Designing a minibinder against a Phycisphaerales peroxiredoxin family protein

Target sequence: MTDEDHMTIVVFSGDMDKVLAALFLATGAASMGCEVSMYYTFWGLSALRKKAVYRNKNLWHRMLAWMLPCGVGKLKTSKMHFGGIGPKLFNHLMKKQNVPDLKQMLELAVELDVKMTACSTAMNIMGIGSDELIDGLQIGGVASYMQRASQSRVNLFI

Starting binder: SLQARLDMTEIMIAHNRENRRVARELLKEVSRRVRRAGGSQSPQAQRDRRRQARLKRALIKLNQVIQRNLAERRRLQREIKAAQ

Computed backbone of the complex, before any changes:
Amino acid sequence: MTDEDHMTIVVFSGDMDKVLAALFLATGAASMGCEVSMYYTFWGLSALRKKAVYRNKNLWHRMLAWMLPCGVGKLKTSKMHFGGIGPKLFNHLMKKQNVPDLKQMLELAVELDVKMTACSTAMNIMGIGSDELIDGLQIGGVASYMQRASQSRVNLFI
Amino acid sequence: SLQARLDMTEIMIAHNRENRRVARELLKEVSRRVRRAGGSQSPQAQRDRRRQARLKRALIKLNQVIQRNLAERRRLQREIKAAQ
């Protein structure tokens, strides 16, 4: 039976503004009494990394470990990518306009019982081990996500 | 910087207060529906009772989080003043 108070959010993007939007939606829905599940896959896994690990990785995975942002505080905006100048200028202006450090939003989501799952398939493809991720996550595959999503009235992809 | 952290805390307060306001209104509506169902075991009545329980728990957590946000704002304000 579909539970109308259940919601899923797929976080595919590792961009700061998109992860912020996902967290606002998740915490808002949780505040309204919804059961919220967030499913982080591919570039979205950057938001869940607590450290970079290079041990026991091939060259490609070591390059990804180096290139990917490590945690919500290192995410970049999606709008201005012109060799680095655009992001720096934009980030400066956004700081003056009080764009938040996402760590506090992530902590709020945990406090409001938002369930967070890291995609096991994407972790394997990108060479991200569970030891590189924050504590308190569930690890799950696409089948477990789709089982939850098929029973949910609201499913978002960001 | 200390000012950036203060600004973030202000955003969190506003976000949580607005969610609390809307959640309180929704709890009133859901609670009316629960009372009107009068113990019915229909699927809708059961969903409304579960929603009511989740809303009550969420409001408790929102109040606790807002109090922590307000305390953090006071702490940051003192630290900014002390740095002047």

Every structure and binding outcome described here was computed, and none was measured.

Round 1 made the mutation N63->S in the binder's second helix, where the asparagine had no stable contact with the target. The variant was predicted to bind better and became the running best. The serine made no stable contact either, although binder A4 now lay against target N98. Any benefit was probably indirect.

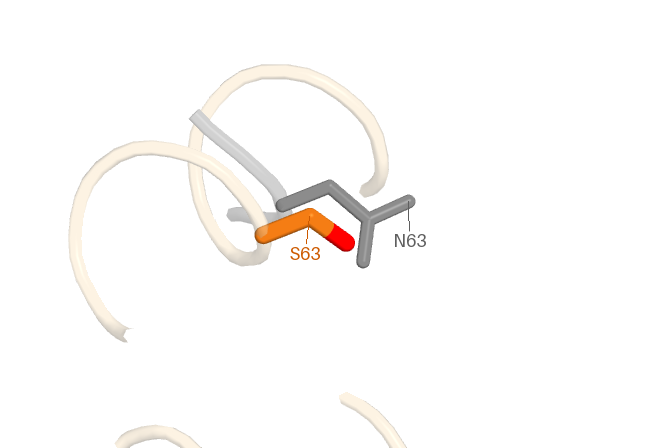
N63->S, with no target residue near enough to draw, in the close-up colours of gray for old side chains, orange for new and blue for the target. Here and below, any dashes link polar atoms that lie close in one sampled model; the text goes by what most predictions agree on, which may be fewer bonds.

Round 2 combined R5->Q, M8->W and A23->S in the first helix with the reversal S63->N. Binder M8 had rested on target P100, D101 and M105, R5 had grazed target Q104, A23 had grazed target S31 and M32, and S63 had been free. The prediction was essentially unchanged, so the running best stayed. W8 kept the methionine's partners and hydrogen-bonded to target Q104, while S23 bonded to the backbone of target S31. Contacts from binder A4 and K61 disappeared, so gains and losses may have cancelled.

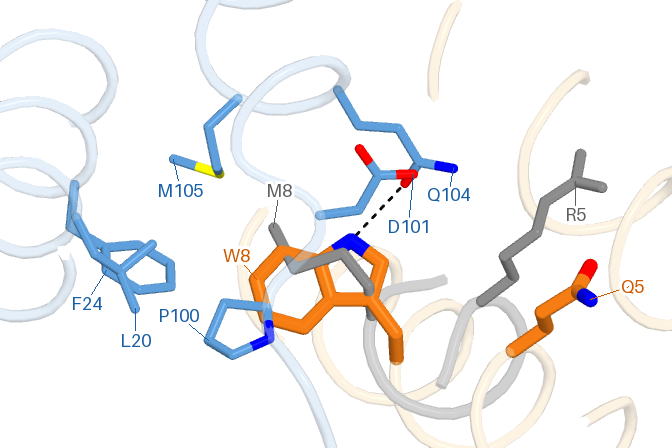
M8->W and R5->Q, with target F24, P100, D101, Q104 and M105.

Round 3 tried S1->W, Q3->E, Q44->N and R68->K. Binder S1 and Q3 had brushed target N98, Q44 had brushed target E4, and R68 had formed a salt bridge with target E111. This design came out far behind in the prediction and was dropped. W1 lay against target K96, but the other new residues held no contact. Lysine kept the positive charge without keeping the bridge, though no single mutation could be blamed.

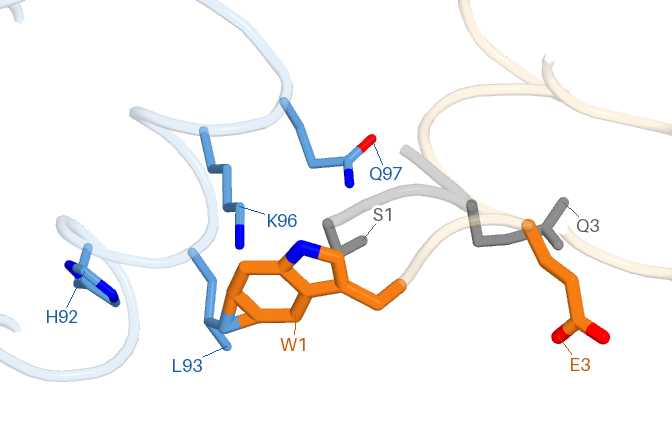
S1->W and Q3->E, with the old binder overlaid on the new pose, near target H92, L93, K96 and Q97.

Round 4 changed the first helix with M8->W, I11->F, H15->L and V22->A. Binder M8 had sat on target P100, D101 and M105, I11 and H15 on target F24, and V22 on target M32. H15 had also hydrogen-bonded to target T27. The set was predicted to bind better, and all of it entered the running best. W8 added target V99 and a hydrogen bond to Q104, F11 met target F24, L15 met target M105, and A22 still reached target M32. Large rings and a leucine plausibly suited this mostly nonpolar patch, but the credit belonged to the group.

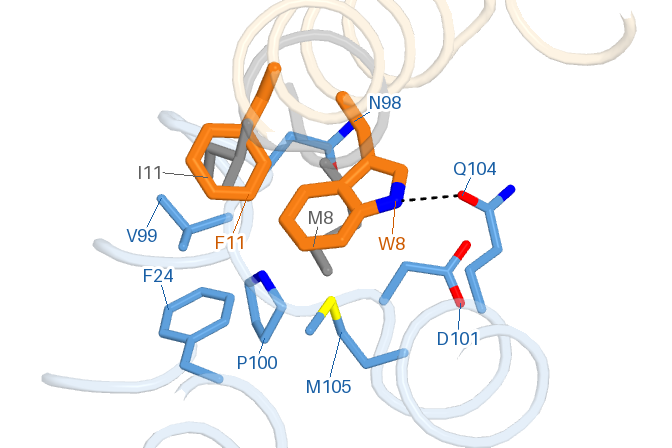
M8->W and I11->F, with target F24, V99, P100, D101, Q104 and M105.

Round 5 brought M12->F, Q44->L, K61->A and R68->Q. Binder M12 had leaned on target M105, Q44 had skimmed target E4, K61 had skimmed target E111 and L112, and R68 had paired with E111. Predicted binding was much worse, and the mutations were discarded. F12 reached target D101 and M105, while binder W8 lost M105 and its bond to target Q104. The rigid phenylalanine may have displaced the tryptophan a helical turn away. Q68 also left the target.

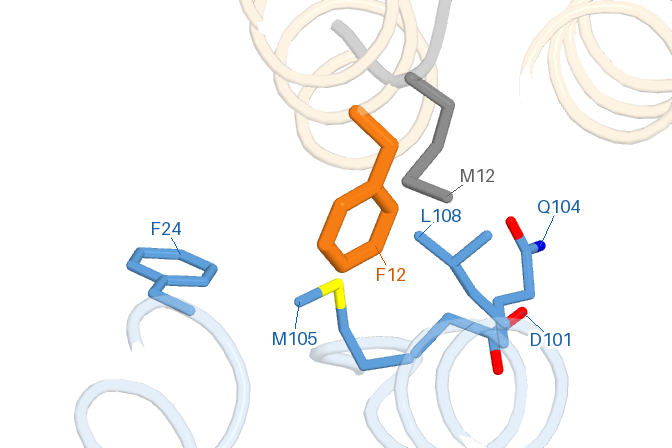
M12->F, with target F24, D101, Q104, M105 and L108.

Round 6 introduced R5->Q, A23->S, A58->V and L62->Y. Binder R5 had been free, A23 had grazed target S31 and M32, and in the second helix A58 had sat against target S31 and L62 against target L112. The variant fell far behind in the prediction and was rejected. S23 bonded to the backbone of target S31 and Y62 touched both S31 and L112, but V58 made only glancing contacts. Binder W8, L15 and N19 each lost a partner, suggesting that added bulk near target S31 disturbed the seating of the first helix.

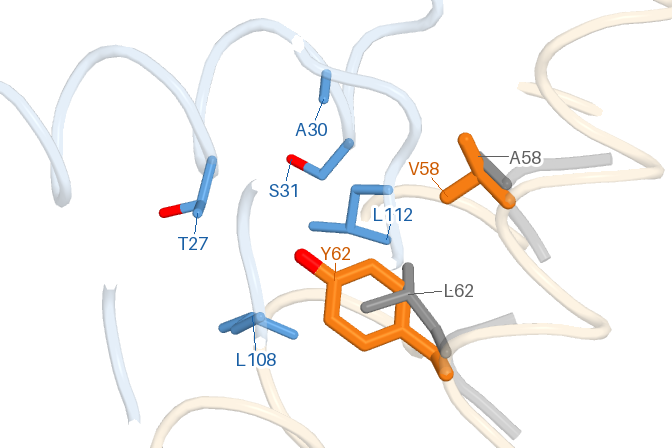
L62->Y and A58->V, with target T27, A30, S31, L108 and L112.

Round 7 paired R57->H with L62->N. Binder R57 had no lasting contact, whereas L62 had rested on target L112. The pair was predicted to bind worse and was not kept. H57 only brushed target E111 and D113. N62 hydrogen-bonded to target S31 but gave up L112, and binder V65 lost target L108. A polar amide was probably a poor substitute beside these leucines, although H57 may have contributed.

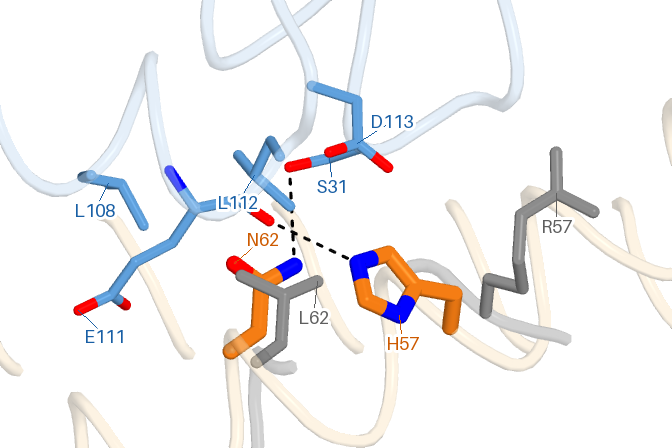
L62->N and R57->H, with target S31, L108, E111, L112 and D113.

Round 8 tested A4->F, R5->M, R47->L and R68->S. Binder A4 and R5 had no firm partners, R47 had touched target D3, and R68 had bridged to target E111. The design came out far behind in the prediction and was set aside. The binder could not be placed reliably, so there were no new contacts to interpret. Removing several arginines might have weakened attraction to the target's acidic residues, but this was conjecture.

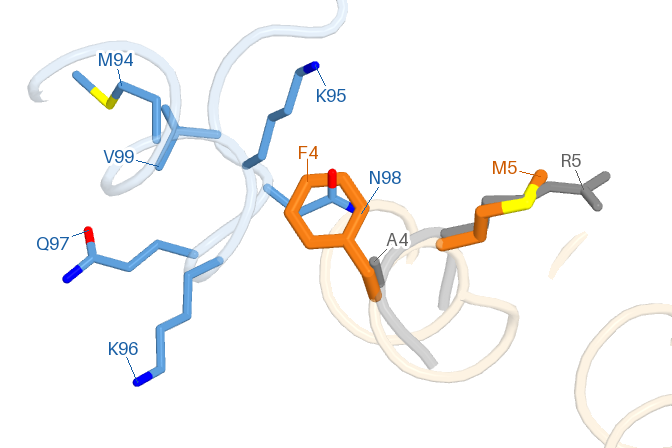
A4->F and R5->M, overlaid on the earlier design's pose, near target residues M94 to V99.

Round 9 combined F11->I, E18->D, A58->V and L62->Y. Binder F11 had lain against target F24, A58 against target S31 and L62 against target L112, while E18 had been free. Binding was predicted to be much worse, leaving the running best in place. I11 lost target F24, and D18 touched nothing consistently. V58 met target L112, and Y62 touched S31 and L112 and bonded to the backbone of target T27. Binder W8 and A22 lost contacts, so crowding by the second helix was again plausible, as was the loss of the aromatic pairing.

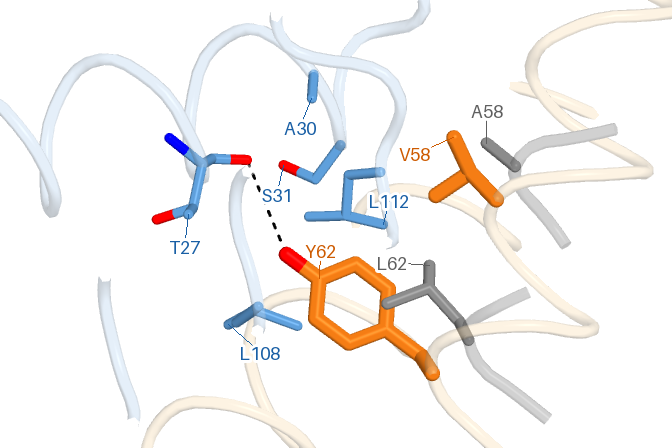
L62->Y and A58->V, with target T27, A30, S31, L108 and L112.

Round 10 made N16->V and R57->H. Binder N16 had only skimmed target L108, and R57 had no regular partner. This variant came out behind in the prediction and was dropped. V16 still skimmed L108, H57 hydrogen-bonded to target D113, and binder M12 and R54 gained target L108 and E35 respectively. These contacts did not explain the decline, though H57 had now appeared in two losing designs.

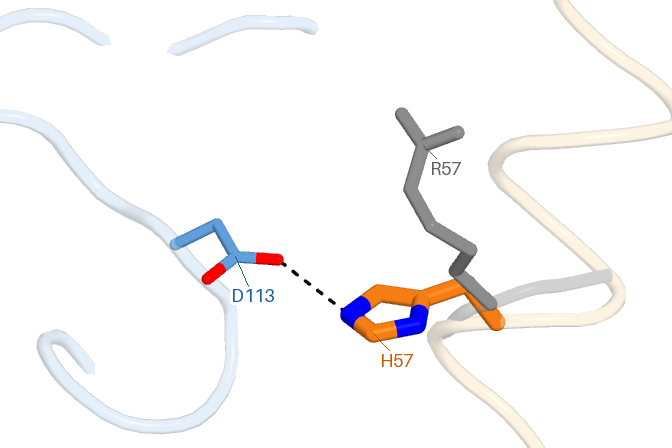
R57->H, with target D113.

Round 11 tested W8->Y alone. The binder's tryptophan had covered target V99, P100, D101 and M105 and hydrogen-bonded to Q104. Tyrosine was predicted to bind worse, so W8 stayed. Y8 shifted toward target N98 and bonded to the backbone of V99, giving up M105 and the Q104 bond. Tryptophan's larger ring system, with its NH donor, apparently spanned this site better.

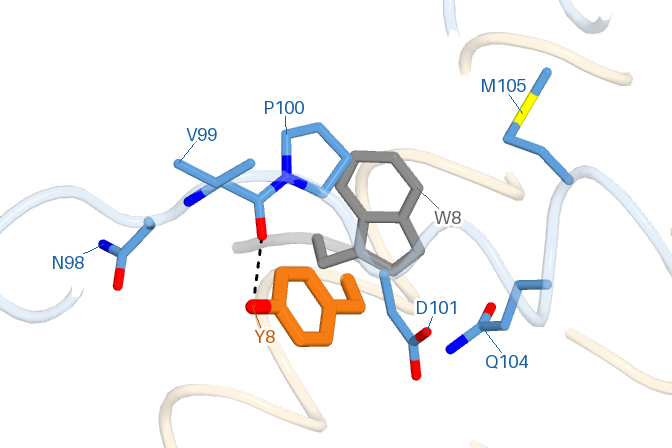
W8->Y, with target N98, V99, P100, D101, Q104 and M105.

Round 12 joined N16->V with L26->K. Binder N16 had grazed target L108, and L26 had rested on target M32. The pair came out ahead in the prediction and was carried into the running best. V16 and K26 kept the same partners, lysine presumably using its hydrocarbon stem against the methionine. Binder R54 gained target E35, while binder R50 lost a salt bridge to target D3. The contacts offered no clear reason for the gain, and neither mutation was tested alone.

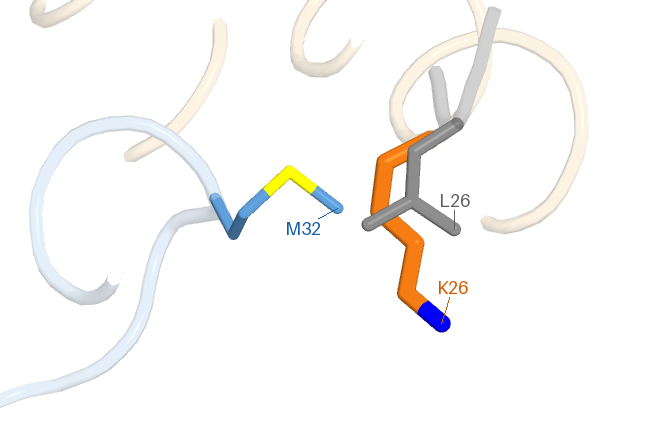
L26->K, with target M32.

Round 13 tried F11->I, K26->A, A58->V and N69->L. Binder F11 had touched target F24, K26 target M32 and A58 target S31, while N69 had brushed target Q104. The variant was predicted to bind far worse and was discarded. I11 again lost F24, A26 scarcely reached M32, and L69 still only brushed Q104. V58 touched target S31 and L112, and binder R51 loosened against target D5. Thinner packing along the first helix and a branched residue at position 58 could both have mattered.

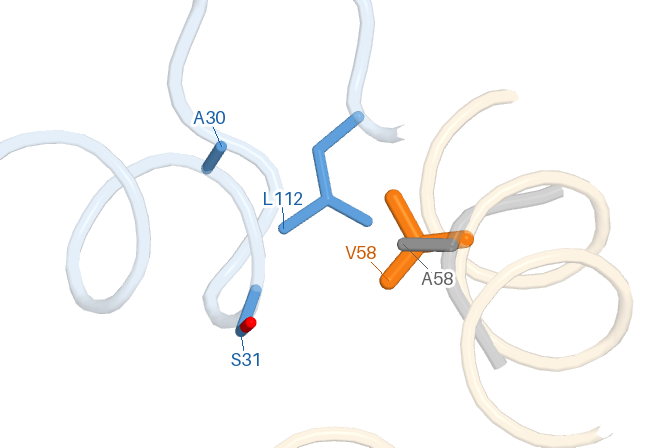
A58->V, with target A30, S31 and L112.

Round 14 combined W8->Y and A23->S. Binder W8 had contacted target P100, D101, Q104 and M105, and A23 had skimmed target S31 and M32. The prediction put this design behind, and it was not kept. S23 bonded to the backbone of target S31, but Y8 held only target V99. Binder F11 gained target N98 to P100, while binder L15 lost target F24. As in round 11, tyrosine seemed unable to fill the tryptophan's place.

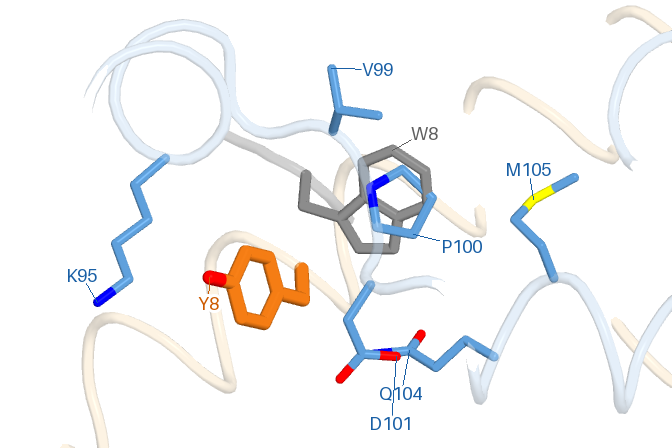
W8->Y, with target K95, V99, P100, D101, Q104 and M105.

Round 15 made L55->V and R68->P. Binder L55 had lain over target M32 and G33, and R68 had paired with target E111. The variant came out about level in the prediction, so the running best stood. V55 kept only M32, and P68 had no stable contact. Since the salt bridge vanished at no evident cost, its loss alone was an unlikely explanation for rounds 3, 5 and 8.

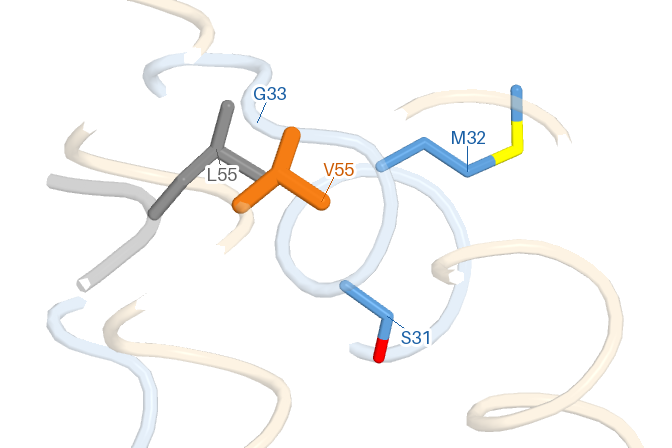
L55->V, with target S31, M32 and G33.

The best design overall came from round 12 and carried M8->W, I11->F, H15->L, N16->V, V22->A, L26->K and N63->S. It was predicted to bind far better than the starting binder, with a confidently modelled interface.

Final binder: SLQARLDWTEFMIALVRENRRAAREKLKEVSRRVRRAGGSQSPQAQRDRRRQARLKRALIKLSQVIQRNLAERRRLQREIKAAQ

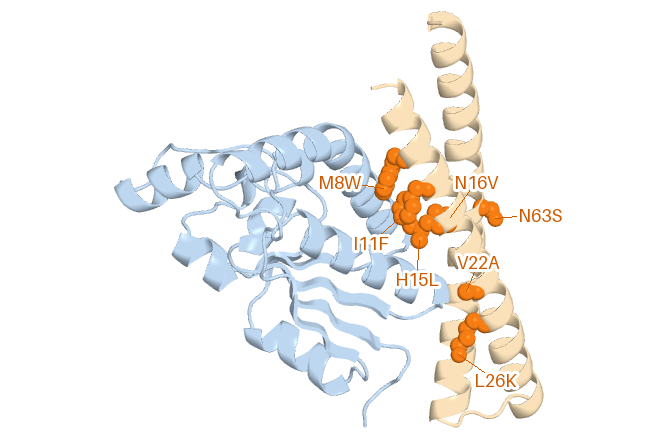
The final complex, with the target pale blue, the binder pale orange and side chains that differ from the start as orange spheres.

The predictions favor a largely nonpolar first helix against target F24, P100 and M105. Binder position 8 has the clearest preference, for tryptophan over tyrosine, with a hydrogen bond to target Q104. Beside it, the favored design has an aromatic F11 against target F24, a flexible M12 against target M105, and L15 touching both. Farther along, binder N19 meets target S31, and a long side chain at position 26 reaches target M32.

On the second helix, the predictions favor a small A58 against target S31 and aliphatic L62 and V65 against target L112 and L108. Binder R51 and R54 form salt bridges with target D5 and hydrogen bonds to the backbone of target M32 and G33, though neither was mutated. Binder L55 covers M32 and G33 and R68 pairs with target E111, but these two seem more tolerant of change.

The predictions argue against tyrosine at binder position 8. With less certainty, because they always came with other mutations, they also disfavor phenylalanine at 12, histidine at 57, valine at 58, tyrosine or asparagine at 62, and a return to isoleucine at 11. New hydrogen bonds often appeared in designs predicted to bind worse, so preserving the nonpolar fit looks like the better guide.